# Fitting a minibinder to the helical face of an isomerase

A binder for a surface that mixes nonpolar and charged side chains has two chemical jobs: it must cover the greasy parts closely, and it must offer partners to the polar groups it takes away from water. The surface here belonged to 5-carboxymethyl-2-hydroxymuconate isomerase from Budvicia aquatica, and consisted of two helical stretches and a short loop. The binder was a helical protein of 89 residues. All structures were computed, and effects on binding were read from those models rather than measured.

Target sequence: MPHIHISFTPNLPAQDNLETFALNLHHAISPVVASGVENFKSYILPLNRIVFGSNDKEKALLRIDIRMYAGRSDEVKQQVAEIIINEAKKLFTDASCTTPTEISVEVRDIEKENSHSALIND

Starting binder: GIIEELVKYFTDDDEELLRRVYKVHKDDYEELKMAIENFLFYQLRTKMGLSEKEARKIAEEVKDNLSSLEEAKGYVEGLIALYEKLASQ

A model of the two together, with the target as the first chain:
């Protein structure tokens, strides 16, 4: 059950494209982690305020955290991170995207025995 | 067949994804089969406009016809080779 948290600052260029970005991540990551697209969830999380080191408010941030069940190799995790970086870069290829932007990615494990879910009114 | 037609719509990004799949799954028959099914499912949906049911049926049939790790590896290699042949024309 991959869970992807996509956090972004209010000044992020191309933020209207984040749903498409999330769908692209699901499809590109699915074969690499051998998990069906139907198992992916992405959460698009606008941030109200952010403080970068010296408080540079003219810099945007796009932060992607992906969590997957433990047991995947370091190679798989590295491939996932590379996919996310490469897909994220595509968001900013338009000439209107001039704001300096930091893309940050972390890949983490979920302990399967600590993960619980239920369906309501399915 | 429909898969050869599908490959005509592949891009360099699709080839890169196939190479990633091969690299991470080349030693695990069950994982490689599942990866092939998931890859084809997405491609059939997005490139050929098939419904979820039709795309899943075709992708599962391909996966189920891969009788060994070597056949599954050869299938991925074959898709890459076909794409590269078409892209060089």
């Amino acid at each position: 059950m991959p869970h992807i948290h996509i956090s972004f600052t209010p000044n992020l260029p191309a933020q209207d494209n984040l749903e498409t970005f999330a769908l692209n991540l699901h499809h590109a990551i699915s074969p690499v982690v051998a998990s069906g697209v139907e198992n992916f969830k992405s959460y698009i999380l606008p941030l109200n305020r952010i403080v970068f080191g010296s408080n540079d408010k003219e810099k945007a941030l796009l932060r992607i955290d992906i969590r997957m069940y433990a047991g995947r190799s370091d190679e798989v995790k590295q491939q996932v991170a590379e996919i996310i970086i490469n897909e994220a870069k595509k968001l900013f290829t338009d000439a209107s995207c001039t704001t300096p932007t930091e893309i940050s990615v972390e890949v983490r494990d979920i302990e399967k025995e600590n993960s619980h879910s239920a369906l309501i009114n399915d | 067949g429909i898969i050869e037609e599908l490959v005509k719509y592949f891009t360099d990004d699709d080839e890169e994804l196939l190479r990633r799949v091969y690299k991470v799954h080349k030693d695990d028959y069950e994982e490689l089969k599942m990866a092939i099914e998931n890859f084809l499912f997405y491609q059939l949906r997005t490139k050929m406009g098939l419904s979820e049911k039709e795309a899943r049926k075709i992708a599962e049939e391909v996966k189920d016809n891969l009788s060994s790790l070597e056949e599954a590896k050869g299938y991925v290699e074959g898709l890459i080779a076909l794409y590269e042949k078409l892209a060089s024309q």

Each mutant carried one replacement and was compared with the current lead, which at first was the starting binder.

## 1. N38I

Asn38, in the binder's third helix, rested against target Pro31. Isoleucine in its place was predicted to impair binding severely. The mutant had no reliable pose, so its contacts could not be read. Isoleucine branches at the beta carbon, and that bulk near the backbone may have fitted poorly against the proline.

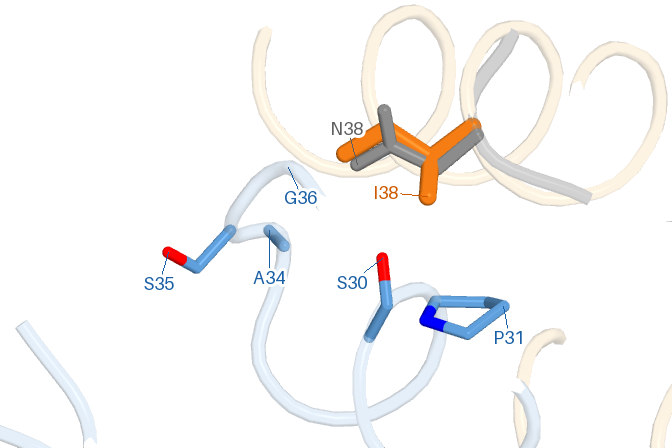
N38I laid onto the earlier pose beside target Ser30, Pro31 and Ala34 to Gly36, with the old side chain gray, the new one orange and target residues blue. Here and below, any dashes link polar atoms that lie close in one sampled model; the discussion ignores those that don't recur across predictions.

## 2. D13N

Asp13, in the binder's second helix, formed a salt bridge with target Lys90. Its replacement by asparagine was predicted to impair binding, and the complex could not be modelled with confidence. Asparagine keeps nearly the same shape but lacks the charge, which suggested that the ion pair mattered.

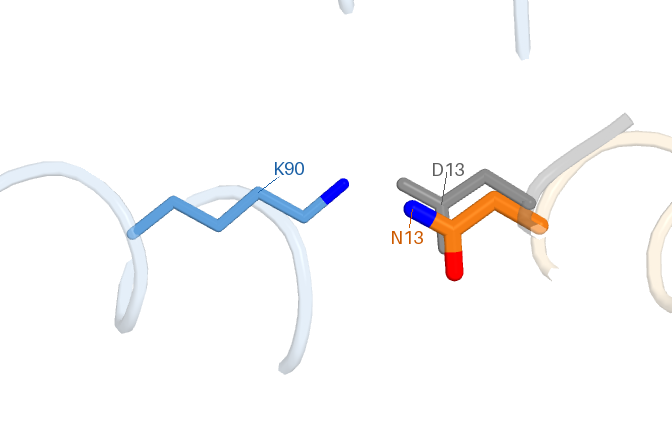
D13N shown with target Lys90.

## 3. D13H

Histidine was next to replace the binder aspartate paired with target Lys90. Predicted binding was impaired. No trustworthy pose emerged here either. Histidine, like asparagine, offers the lysine no negative charge, the simplest explanation for both results.

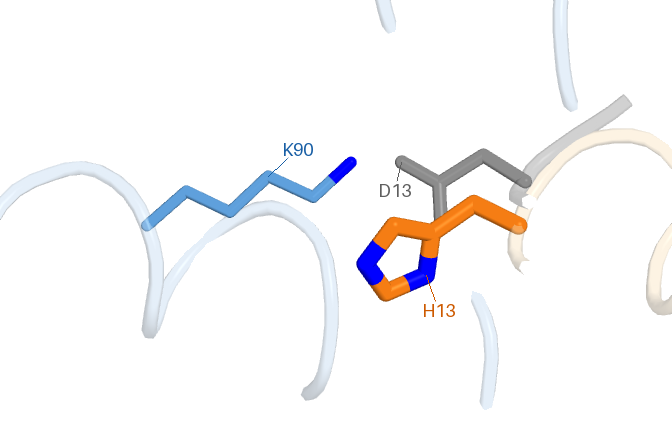
D13H shown with target Lys90.

## 4. E31N

Binder Glu31, in the third helix, only grazed Ala34 in the target loop. Asparagine here was predicted to improve binding, and this mutant became the current lead. Asn31 settled against Ala34, while binder Val24 gained contact with target Glu75. A shorter, neutral side chain was probably easier to accommodate beside a methyl group than a carboxylate that prefers water.

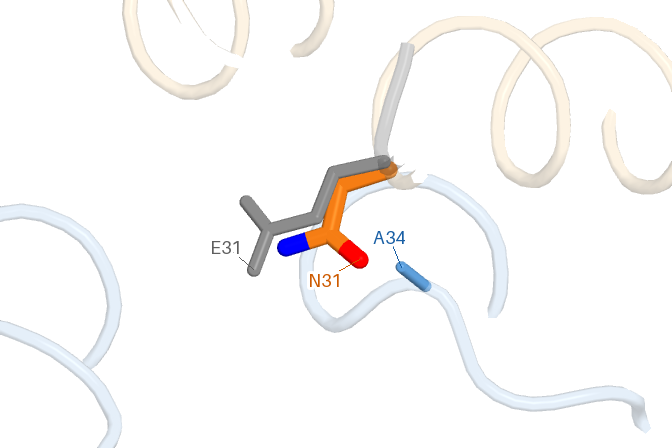
E31N next to target Ala34.

## 5. F41E

Phe41, in the binder's third helix, made only glancing contact with target Val37. With glutamate there, the models predicted a large impairment of binding and gave no dependable pose. So light a contact did not explain the loss. The ring may have supported the binder's own fold, or the new charge may have been unwelcome.

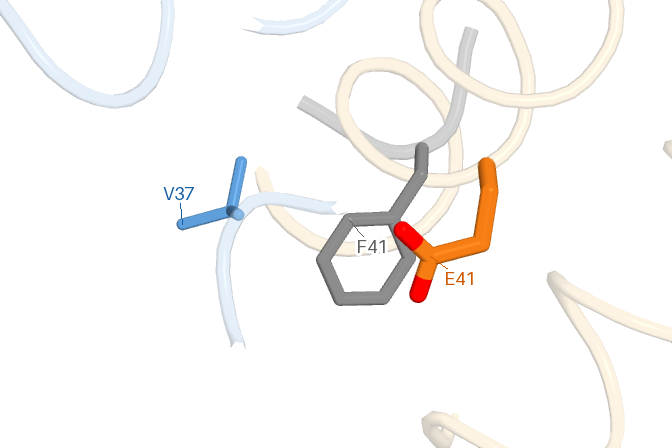
F41E near target Val37.

## 6. R20V

Arg20, in the binder's second helix, hydrogen-bonded to target Gln79, lay against Gln79 and Ile83, and formed a salt bridge with Glu82. Valine left predicted binding essentially unchanged and was not kept. Val20 touched target Val32 and Gln79 but made neither polar bond. Nonpolar contact may have offset their loss, since exposed polar bonds compete with water and often yield little.

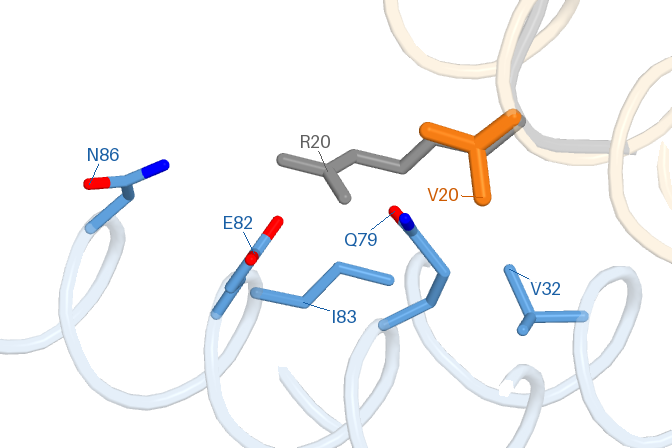
R20V among target Val32, Gln79, Glu82, Ile83 and Asn86.

## 7. A35G

Ala35, in the binder's third helix, sat against target Pro31. Removing its methyl group was predicted to improve binding, so Gly35 joined Asn31 in the current lead. The glycine only brushed Pro31, but binder Val24 now reached target Gln79. Although glycine usually destabilizes a helix, the room it made may have let the binder seat more closely.

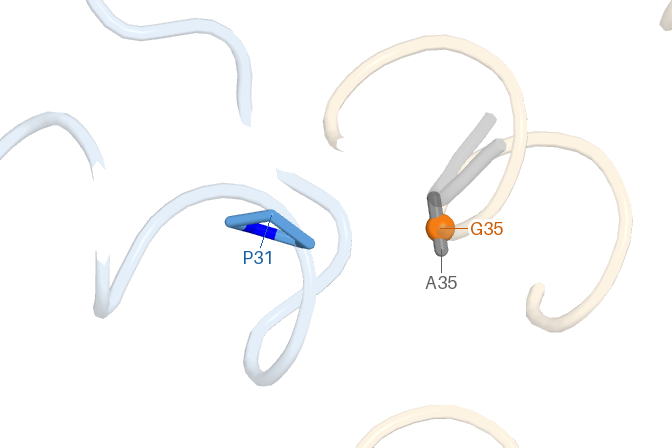
A35G beside target Pro31.

## 8. G35E

Glutamate replaced binder Gly35, which had lain just within reach of target Pro31. The prediction was sharply impaired binding. Without a credible pose the cause remained an inference, but the order of glycine, alanine and glutamate suggested a tight spot with no room for a long, charged side chain.

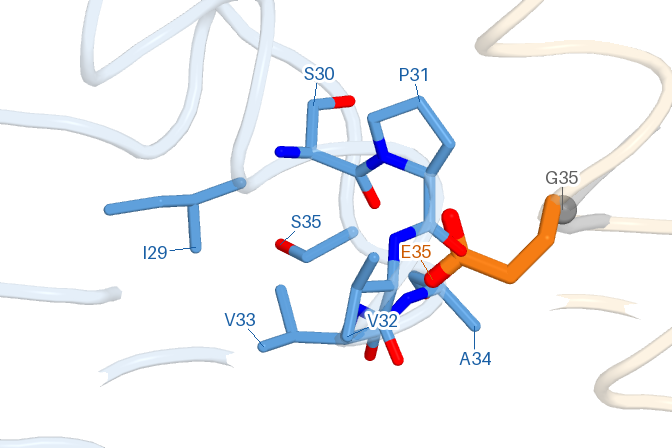
G35E laid onto the earlier pose, with target residues Ile29 to Ser35.

## 9. N38A

Binder Asn38, still in contact with target Pro31, was shortened to alanine. This made no appreciable difference to predicted binding, and the current lead stood. Ala38 touched both Ser30 and Pro31 of the target. The asparagine's amide had apparently contributed little that a methyl group could not match.

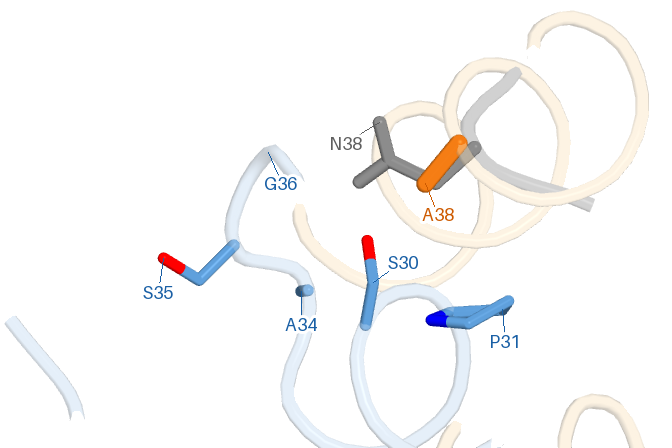
N38A with target Ser30, Pro31 and Ala34 to Gly36.

## 10. N38L

The same binder asparagine, lying on target Pro31, was changed to leucine. Binding was predicted to improve, and Leu38 was carried forward with Asn31 and Gly35. The leucine spanned target Pro31, Ala34, Ser35 and Gly36. Binder Leu17 also gained contact with Pro31, while the salt bridge from binder Arg56 to target Glu38 was lost.

Leucine branches one carbon farther out than isoleucine, which may have let it clear the proline and cover the loop. Isoleucine had been tried before the changes at binder positions 31 and 35, however, so shape was not the only difference.

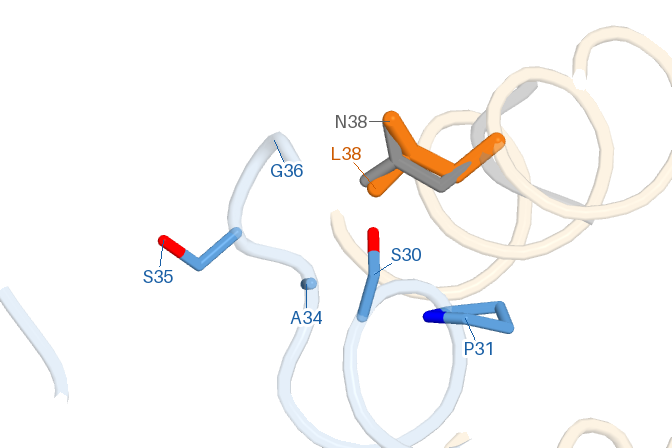
N38L with target Ser30, Pro31 and Ala34 to Gly36.

## 11. L17F

Leu17, in the binder's second helix, covered target Ala28 and Pro31. Phenylalanine was predicted to impair binding greatly. No convincing pose was found. The side chain was still nonpolar, so the likely trouble was a rigid ring too large for the space between the helices.

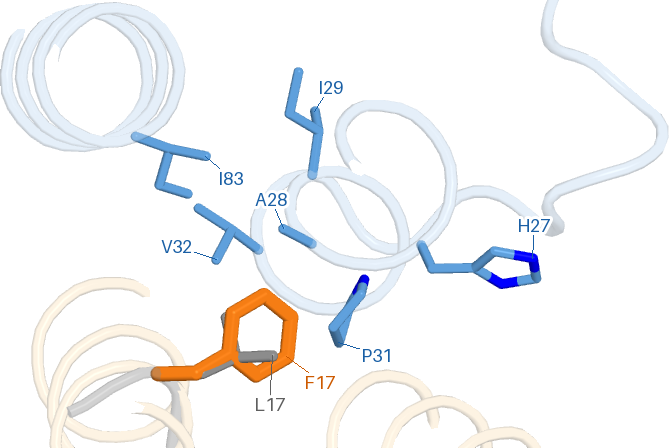
L17F laid onto the earlier pose near target Ala28, Pro31, Val32 and Ile83.

## 12. K53R

Lys53, in the binder's fourth helix, had no persistent contact with the target. Arginine had a neutral effect on predicted binding and was not adopted. It found no lasting partner either, as might be expected when one positive side chain replaces another away from the interface.

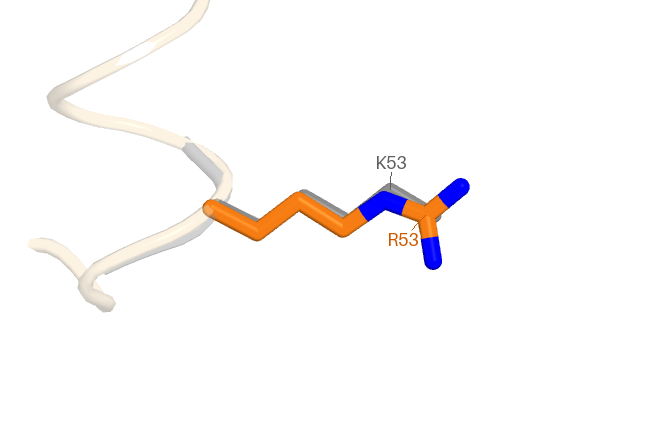
K53R, with no target residue close enough to draw.

## 13. L32M

Binder Leu32, in the third helix, did not consistently touch the target. Predicted binding held level with methionine, and leucine stayed. Met32 likewise remained off the interface, and its similar size and nonpolar character probably preserved the binder's local structure.

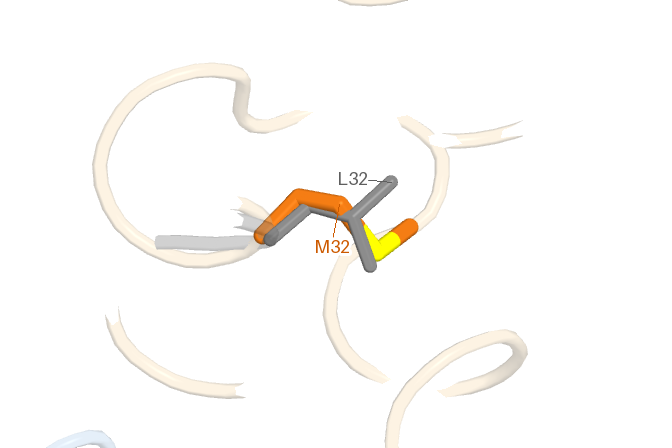
L32M, with no target residue near enough to show.

## 14. L38R

Arginine replaced binder Leu38, which had covered target Pro31 and the loop from Ala34 to Gly36. A steep impairment of binding was predicted. Arg38 touched Ser30, Pro31 and Gly36, but no longer Ala34 or Ser35. It formed no salt bridge with nearby target Glu38, so it probably brought an unpaired charge to a patch better served by hydrocarbon.

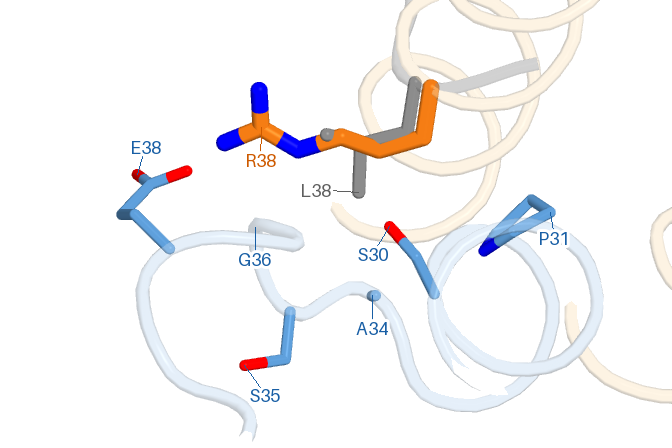
L38R with target Ser30, Pro31, Ala34 to Gly36, and Glu38.

## 15. L38S

Binder Leu38, spanning target Pro31 and the loop, was next changed to serine. This mutant was predicted to impair binding. Ser38 hydrogen-bonded to target Ser30 and still touched Pro31, but the loop contacts disappeared, and binder Phe39 lost contact with Pro31. The new bond apparently did not repay the lost nonpolar coverage.

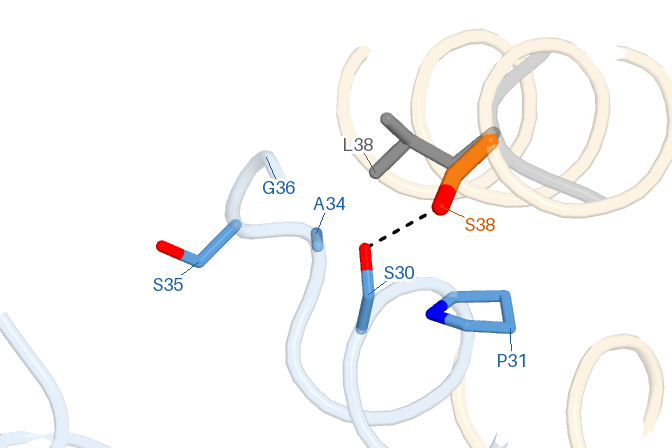
L38S with target Ser30, Pro31 and Ala34 to Gly36.

## 16. E37A

Glu37, in the binder's third helix, had no stable partner on the target. Alanine was predicted to leave binding about the same, and the current lead was retained. Ala37 made no regular contact either, so the charge here seemed dispensable.

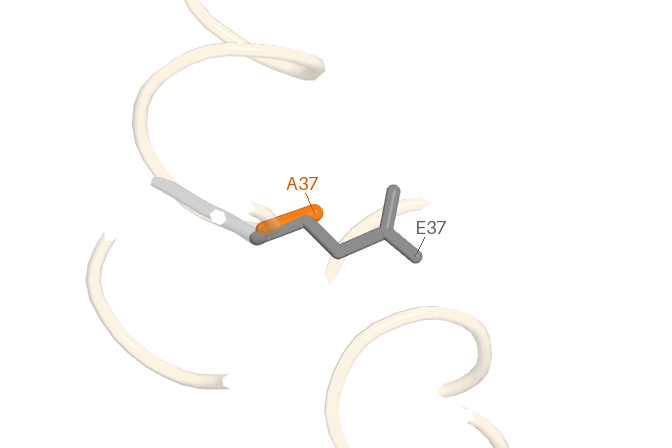
E37A, with no target residue within drawing range.

## 17. L17K

Lysine took the place of binder Leu17, which had rested on target Ala28 and Pro31. Predicted binding was heavily impaired. Lys17 only skimmed target Ala28 and Glu87 and lost Pro31 altogether. Taken with phenylalanine, this suggested that the position needed both nonpolar character and a moderate size.

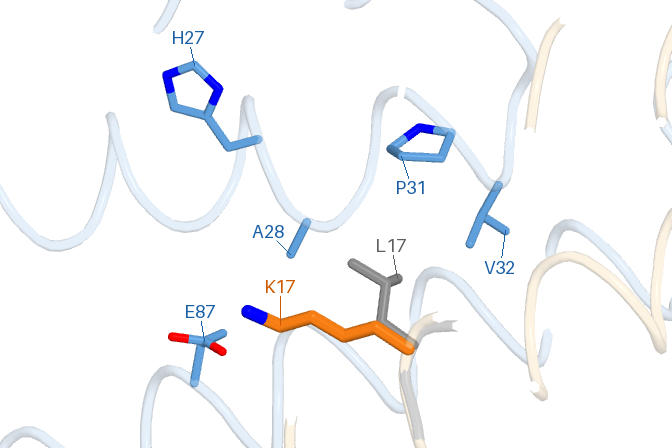
L17K near target Ala28, Pro31 and Glu87.

## The final design

The best design was E31N+A35G+N38L, with all three replacements in the binder's third helix. It was predicted to bind far better than the starting binder, and its interface was modelled with confidence.

Final binder: GIIEELVKYFTDDDEELLRRVYKVHKDDYENLKMGIELFLFYQLRTKMGLSEKEARKIAEEVKDNLSSLEEAKGYVEGLIALYEKLASQ

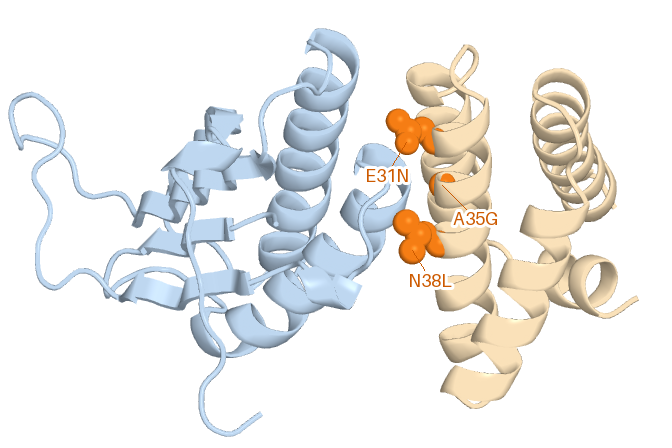
The whole final complex, with the target pale blue, the binder pale orange and the replaced side chains as orange spheres.

## What this target wants from a binder

The predictions favored close nonpolar coverage of target Pro31 and the neighboring loop. Binder Leu17, Val21, Leu38 and Phe39 surrounded the proline, while Asn31, Met34 and Leu38 met target Ala34. Leucine was the best residue tried at binder positions 17 and 38, glycine was preferred at 35, and neutral asparagine did better than glutamate at 31.

Among the polar contacts, the models favored a negative charge at binder position 13, opposite target Lys90, whereas the bonds made by binder Arg20 could be traded for nonpolar contact. Binder Val24 lay against target Val32, Glu75, Val76 and Gln79. Binder Lys23 paired with target Glu75, His25 hydrogen-bonded to the backbone of Pro31 and Val32, and Tyr42 met His27, though none of these four binder positions was varied.

The predictions argued against lysine or phenylalanine at binder position 17, glutamate at 35 or 41, and arginine, serine or isoleucine at 38. Around target Pro31, they favored uncharged side chains sized to the available space.